# Mutating a minibinder against a DUF4242 protein

The target was a DUF4242 domain-containing protein from Burkholderiales. Its binding site combined exposed β-strand edges with a patch of aromatic side chains, bordered by charged residues.

Target sequence: MPRYLVERTFCAPNRAGTAADGGAANHCDKVIRANAREGVTWIHSFVTPDRCRSFCIVDSPSPEAIRVAAQATALPVDRITEVRIFDPYFL

Starting minibinder, 88 residues: DAIVAILRYARSIEEIISRIKRILRKIPDVDLIIVEVPESSSDDPREFAREAVERVRREFPDYDFELMIAFVTPDGKDEVHEPVRIKQ

Predicted structure:
């Protein structure tokens, strides 16, 4: 199954004093169910300290499946990049 | 597609440099290197990340990849600074 890096931004410009928790948003029940409907499997997420940006590694049949799942849960998508991941620990 | 390498649990900038050298020998066209650093390895994660980027830029000036320093918290969550392009 193809693997993707999905970049998201949760904070709107000029939203002083408001922080979104992008880490929590990536793993709530609605997101889990929407991903499962589209065949998207969450692997890992990297989240900025202010919780406003996330970089998620997922397995998905296509970029469209990722966008459909995200739209169903109002989850932002900035960019989807197909990736090959090398973990040198296992090389 | 993009080539991503993940360096798990690097504890110092010298270790980061050494392991990036090994990656670049095997995968010279890597697009993104993610380095996971235990939160306990630095009292100042922002300064650690800044110094790591500076050192990587100095050590590997002819390579064109992005570097992302991720700090691993005790509960296993990664807190990351934005990816930084090494070639300027």
């Amino acid at each position: 199954m193809p693997r993707y890096l999905v970049e998201r931004t949760f904070c709107a410009p000029n939203r002083a004093g408001t922080a979104a928790d992008g880490g929590a948003a990536n793993h709530c029940d609605k997101v889990i169910r929407a991903n499962a409907r589209e065949g998207v499997t969450w692997i890992h997420s990297f989240v900025t300290p202010d919780r406003c940006r996330s970089f998620c590694i997922v397995d998905s049949p296509s970029p469209e499946a990722i966008r459909v799942a995200a739209q169903a849960t109002a989850l932002p998508v900035d960019r989807i990049t197909e990736v090959r991941i090398f973990d040198p620990y296992f090389l | 597609d993009a080539i991503v390498a993940i360096l798990r649990y690097a504890r110092s900038i010298e270790e980061i440099i050494s392991r990036i050298k090994r990656i670049l020998r095997k995968i010279p066209d890597v697009d993104l290197i993610i380095v996971e650093v235990p939160e306990s390895s630095s009292d100042d994660p922002r300064e650690f990340a800044r110094e790591a980027v500076e050192r990587v830029r100095r050590e590997f000036p002819d390579y064109d990849f992005e570097l992302m320093i991720a700090f691993v918290t005790p509960d296993g969550k990664d807190e990351v600074h934005e990816p930084v392009r090494i070639k300027q």

All structures, and every call on whether a mutation helped, hurt or preserved binding, were computed rather than measured.

In the starting model, the binder's first strand paired with target residues E82 to F86, while its fourth strand hydrogen-bonded to target V47. Each variant was built on the current lead, the best design up to that point.

## I6→K and A70→M

Our model estimated that I6→K with A70→M diminished binding. On the first strand, lysine kept the backbone hydrogen bond to target F86 but lost isoleucine's packing against target I85. On the third, methionine touched target F46, as alanine had. Losing the nonpolar contact may have been costly, though either mutation could have been responsible.

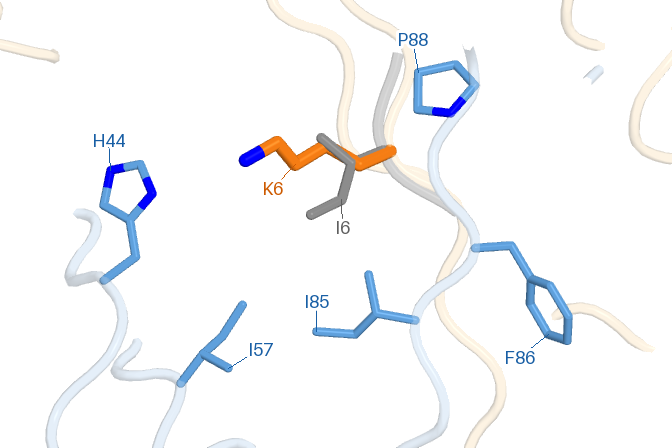
Binder I6→K, with the old side chain gray, the new one orange, and target residues including I85 and F86 blue. The close-ups each come from a single predicted structure, whose polar contacts are dashed; only those that persist from model to model count as bonds in the text.

## L32→F and E79→H

Per the model, L32→F with E79→H probably lowered affinity. Phenylalanine on the second strand reached target L5, which leucine had only grazed. However, histidine on the fourth strand gave up glutamate's salt bridge to target R51, and neighboring binder residues D78 and V80 lost contacts too.

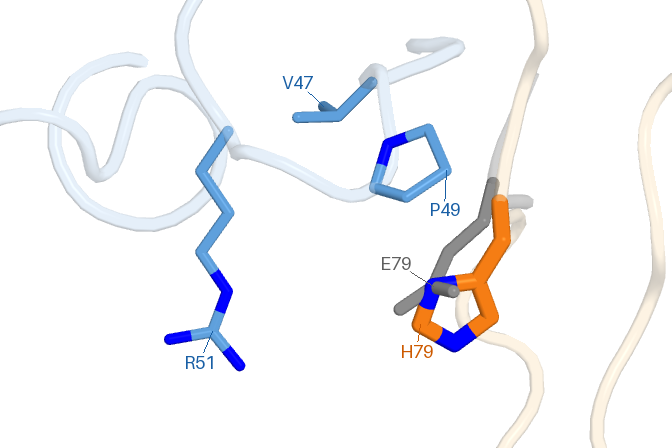
Binder E79→H beside target V47, P49 and R51.

## L32→W and E79→K

In predicted binding, L32→W with E79→K made the binder inferior to the current lead. Tryptophan lay against target L5 and F55, while lysine could not pair with the likewise positive target R51. Both variants at these positions thus traded a salt bridge for aromatic packing. That hinted that the bridge mattered, although the bulkier rings might also have been a burden.

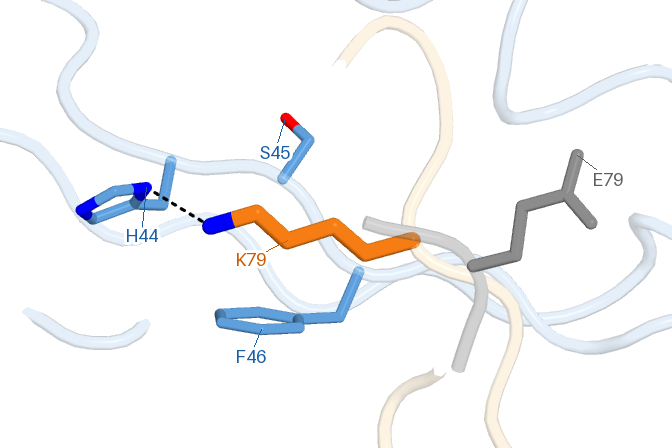
Binder E79→K with target H44, S45 and F46, the old binder overlaid on the new pose.

## A2→V and L7→K

With A2→V and L7→K in the first strand, affinity was expected to stay about the same. Valine kept the backbone bonds to target E82 and R84 and added packing against target T81 and V83. Lysine largely let go of target P88. The effects may have cancelled, or both may have been small. Neither mutation was kept.

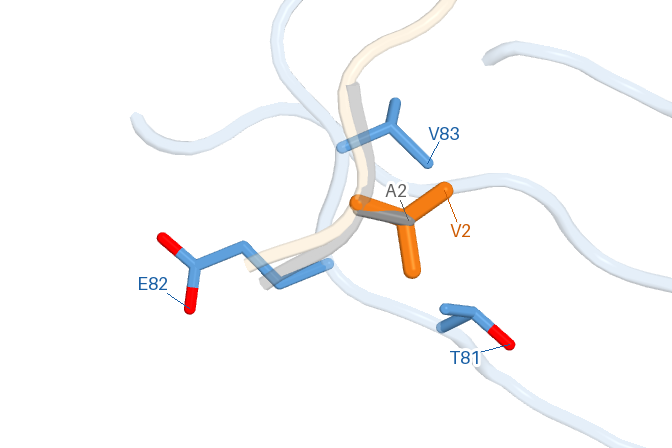
Binder A2→V alongside target T81, E82 and V83.

## A5→S and A70→V

Our model estimated that A5→S with A70→V weakened binding. Serine on the first strand only brushed target F86, like alanine before it, and valine still met target F46. However, binder D78 lost its contact with that ring and its backbone bond to target V47. Both larger replacements for binder A70 had now coincided with D78 leaving target F46, suggesting crowding, though neither was tested alone.

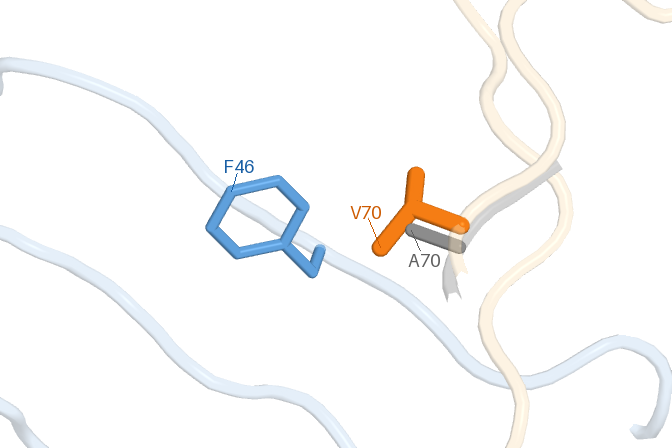
Binder A70→V next to target F46.

## I34→L

Per the model, I34→L probably reduced affinity. This second-strand position rested against target F46 with either side chain. Elsewhere, binder R19 gained a salt bridge to target D87, while binder D1 lost its contacts with target E82 and R84. Leucine matches isoleucine in size, so the difference may have come from isoleucine's β-branched shape, which suits strands.

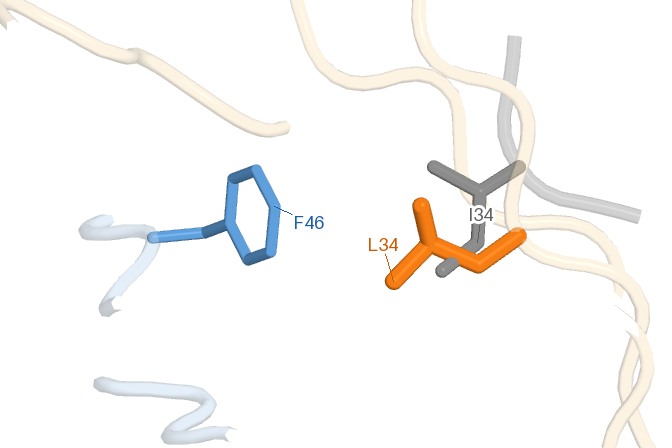
Binder I34→L with target F46.

## I34→S

For modelled binding, I34→S left the binder far behind the current lead. Isoleucine had covered part of target F46, whereas the serine variant could not be placed reliably on the target, so its contacts were unknown. A small polar side chain was presumably a poor partner for that aromatic ring.

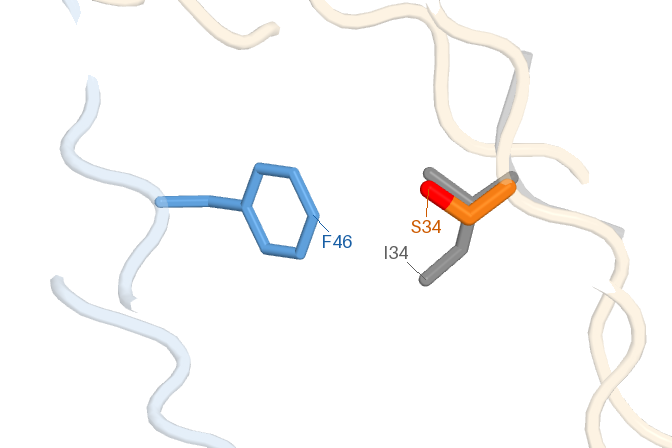
Binder I34→S shown with target F46.

## D1→M and K77→P

Once D1→M and K77→P were in the sequence, predicted affinity rose, and this variant became the current lead. At the binder's N-terminus, aspartate had formed a salt bridge with target R84 but sat close to the negative target E82. Methionine dropped both charge interactions and lay along target E82, V83 and R84.

In the loop before the fourth strand, lysine had hovered near the positive target R51, whereas proline settled against target S45 and V47. Each mutation replaced a possible repulsion with packing, so neither could be credited alone.

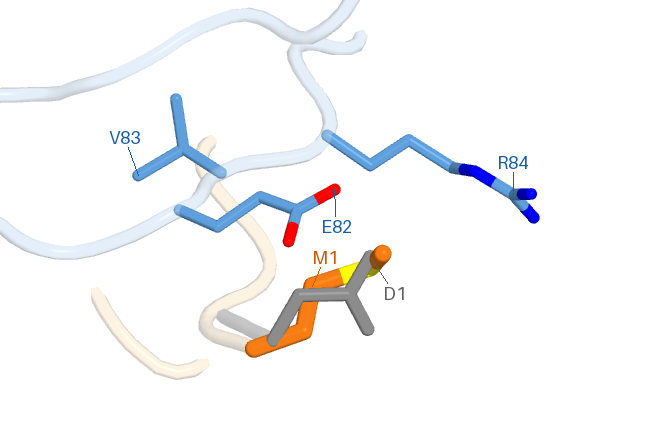
Binder D1→M beside target E82, V83 and R84.

## A5→R and I27→V

Our model estimated that A5→R with I27→V diminished binding. Arginine leaned on target F86 and hydrogen-bonded to its backbone, but binder I6 lost its own backbone bond to that residue. The shorter valine, in a binder loop, also lost isoleucine's hold on target F86. The new contacts apparently did not repay those losses.

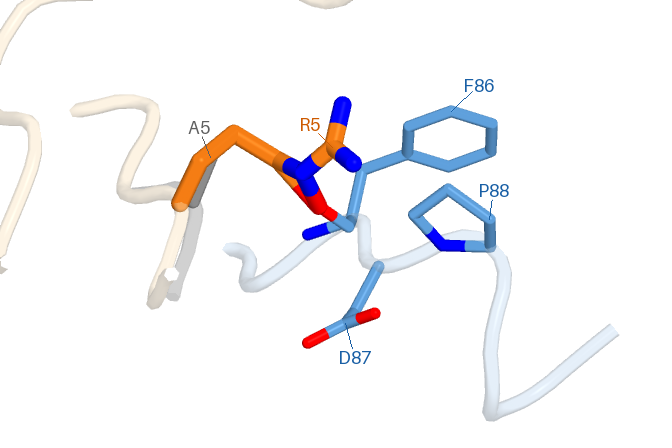
Binder A5→R near target F86, D87 and P88.

## P83→E

Per the model, P83→E probably boosted affinity, and it was carried forward. This fourth-strand glutamate preserved proline's packing against target F55 and added a salt bridge to target R53, which binder E82 had previously supplied. Binder H81 also gained contact with target P49, while binder V80 left target T48. The new charge pairing may have helped, as may removing a proline from a strand.

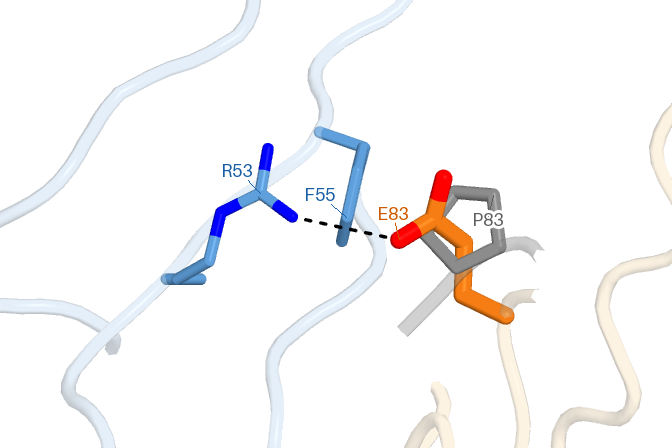
Binder P83→E with target R53 and F55.

## M1→E

In predicted binding, M1→E put the binder on par with the current lead, so methionine stayed. Glutamate still touched target E82, but brought back the like-charge pairing and lost the packing against target V83 and R84. This tolerance suggested a forgiving terminus, and hinted that K77→P had contributed to the earlier gain.

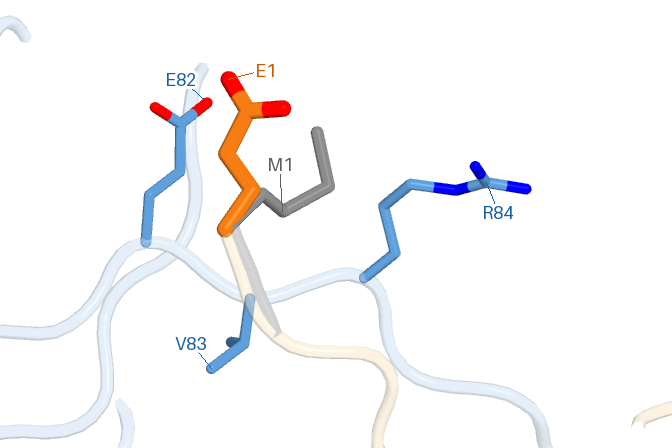
Binder M1→E alongside target E82, V83 and R84.

## I34→A

Once I34→A was in place, affinity was expected to be far lower. Alanine still touched target F46, so the contacts alone did not explain the size of the drop. Together with the serine result, it suggested that this position needed bulk, either to bury the ring or to support the binder's own sheet.

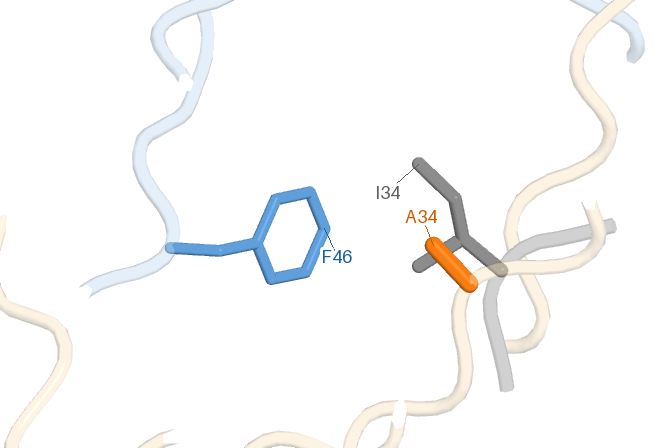
Binder I34→A next to target F46.

## D78→P

Our model estimated that D78→P boosted binding, and it joined the current lead. In this loop, aspartate had hydrogen-bonded to target H44 and the backbone of target S45. Proline gave up both bonds and packed against H44 instead, retaining the contact with target F46 and the backbone bond to target V47.

Binder E79 also reached target P49, although binder E83 now lay near the negative target E7. Two consecutive prolines may have stiffened the loop in a useful shape, while sparing it the cost of partly burying a charge.

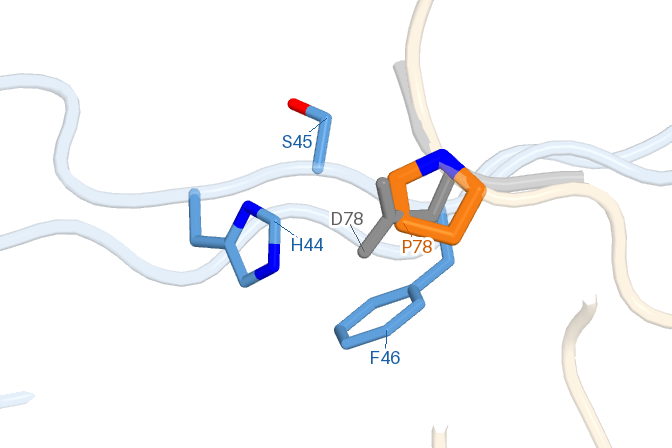
Binder D78→P beside target H44, S45 and F46.

## M68→E

Per the model, M68→E probably lowered affinity. Methionine on the third strand had spanned target F46 and F55, but glutamate only skimmed F55. A carboxylate, which prefers water, was likely a poor fit for this oily patch, and a contact gained between binder L7 and target P88 evidently did not compensate.

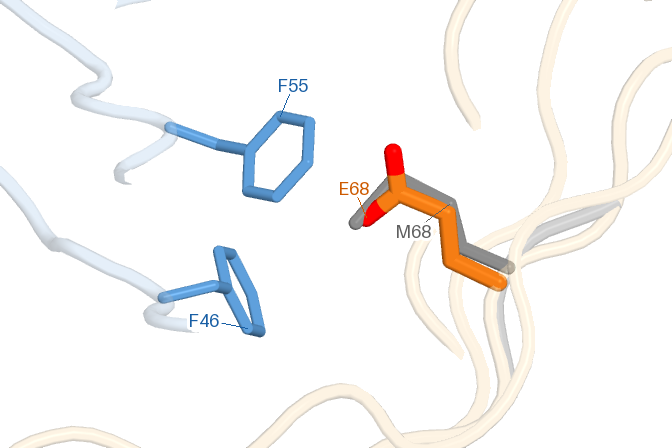
Binder M68→E with target F46 and F55.

## E83→Y

For modelled binding, E83→Y left the binder roughly level with the current lead, and it was not adopted. Tyrosine kept the packing against target F55, shedding both the salt bridge to target R53 and the like-charge approach to target E7. Those changes may have balanced. Alternatively, the earlier gain here may have owed more to losing proline than to adding charge.

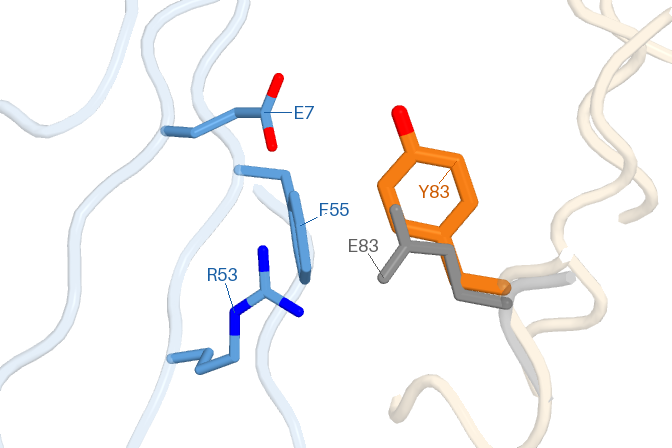
Binder E83→Y near target E7, R53 and F55.

## R8→N

With R8→N in the sequence, predicted affinity was essentially unchanged, and arginine was retained. This first-strand residue had formed a salt bridge with target D87, whereas asparagine found no consistent partner. The bridge seemed to contribute little, as is common when water competes for the charges.

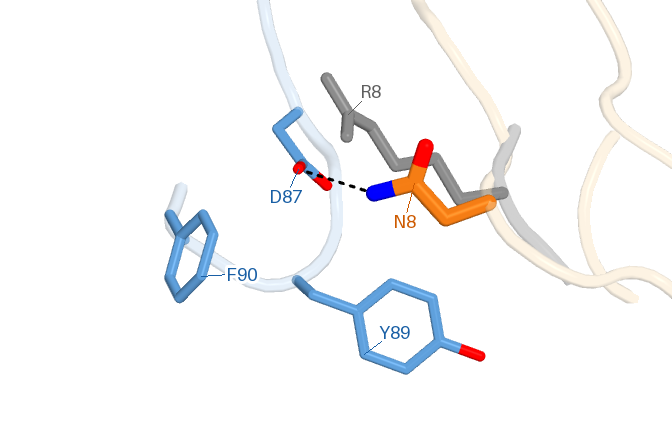
Binder R8→N with target D87, Y89 and F90.

## The design with D1→M, K77→P, D78→P and P83→E

The best design carried these four mutations. Its predicted binding was far better than that of the starting minibinder, and its interface was modelled with confidence.

Final sequence: MAIVAILRYARSIEEIISRIKRILRKIPDVDLIIVEVPESSSDDPREFAREAVERVRREFPDYDFELMIAFVTPDGPPEVHEEVRIKQ

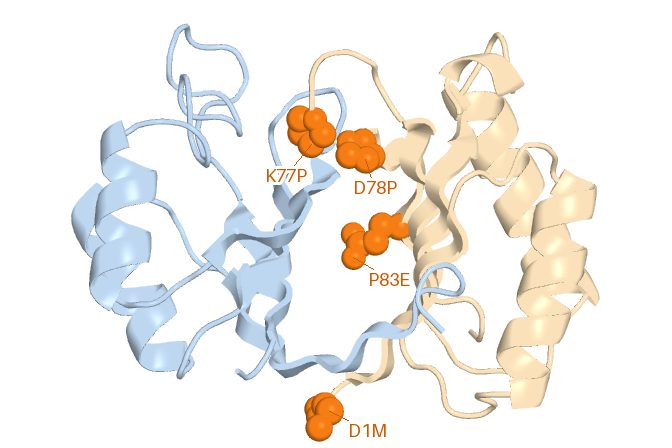
The final complex, with the target pale blue, the binder pale orange and the mutated side chains as orange spheres.

## What this target wanted from a binder

The predictions favored a binder that paired with two strand edges and covered the aromatic patch. Binder A2, V4 and I6 supplied backbone bonds to target E82, R84 and F86, with nonpolar binder I3, V4, I6 and I27 covering the nearby side chains. At the other edge, binder P78 and V80 bonded to target V47.

Over target F46 and F55, the predictions favored hydrophobic side chains, most clearly isoleucine at binder position 34 and methionine at 68, with alanine possibly the right size at 70. Prolines suited loop positions 77 and 78, whereas strand position 83 did better with glutamate or tyrosine. An acid at 79, facing target R51, looked worth keeping, while binder positions 1 and 8 tolerated change.

The clearest things to avoid were shrinking binder I34 and putting an acid in place of binder M68. Less certainly, the paired mutations argued against gaining side-chain contacts at the expense of the backbone bonds along either edge.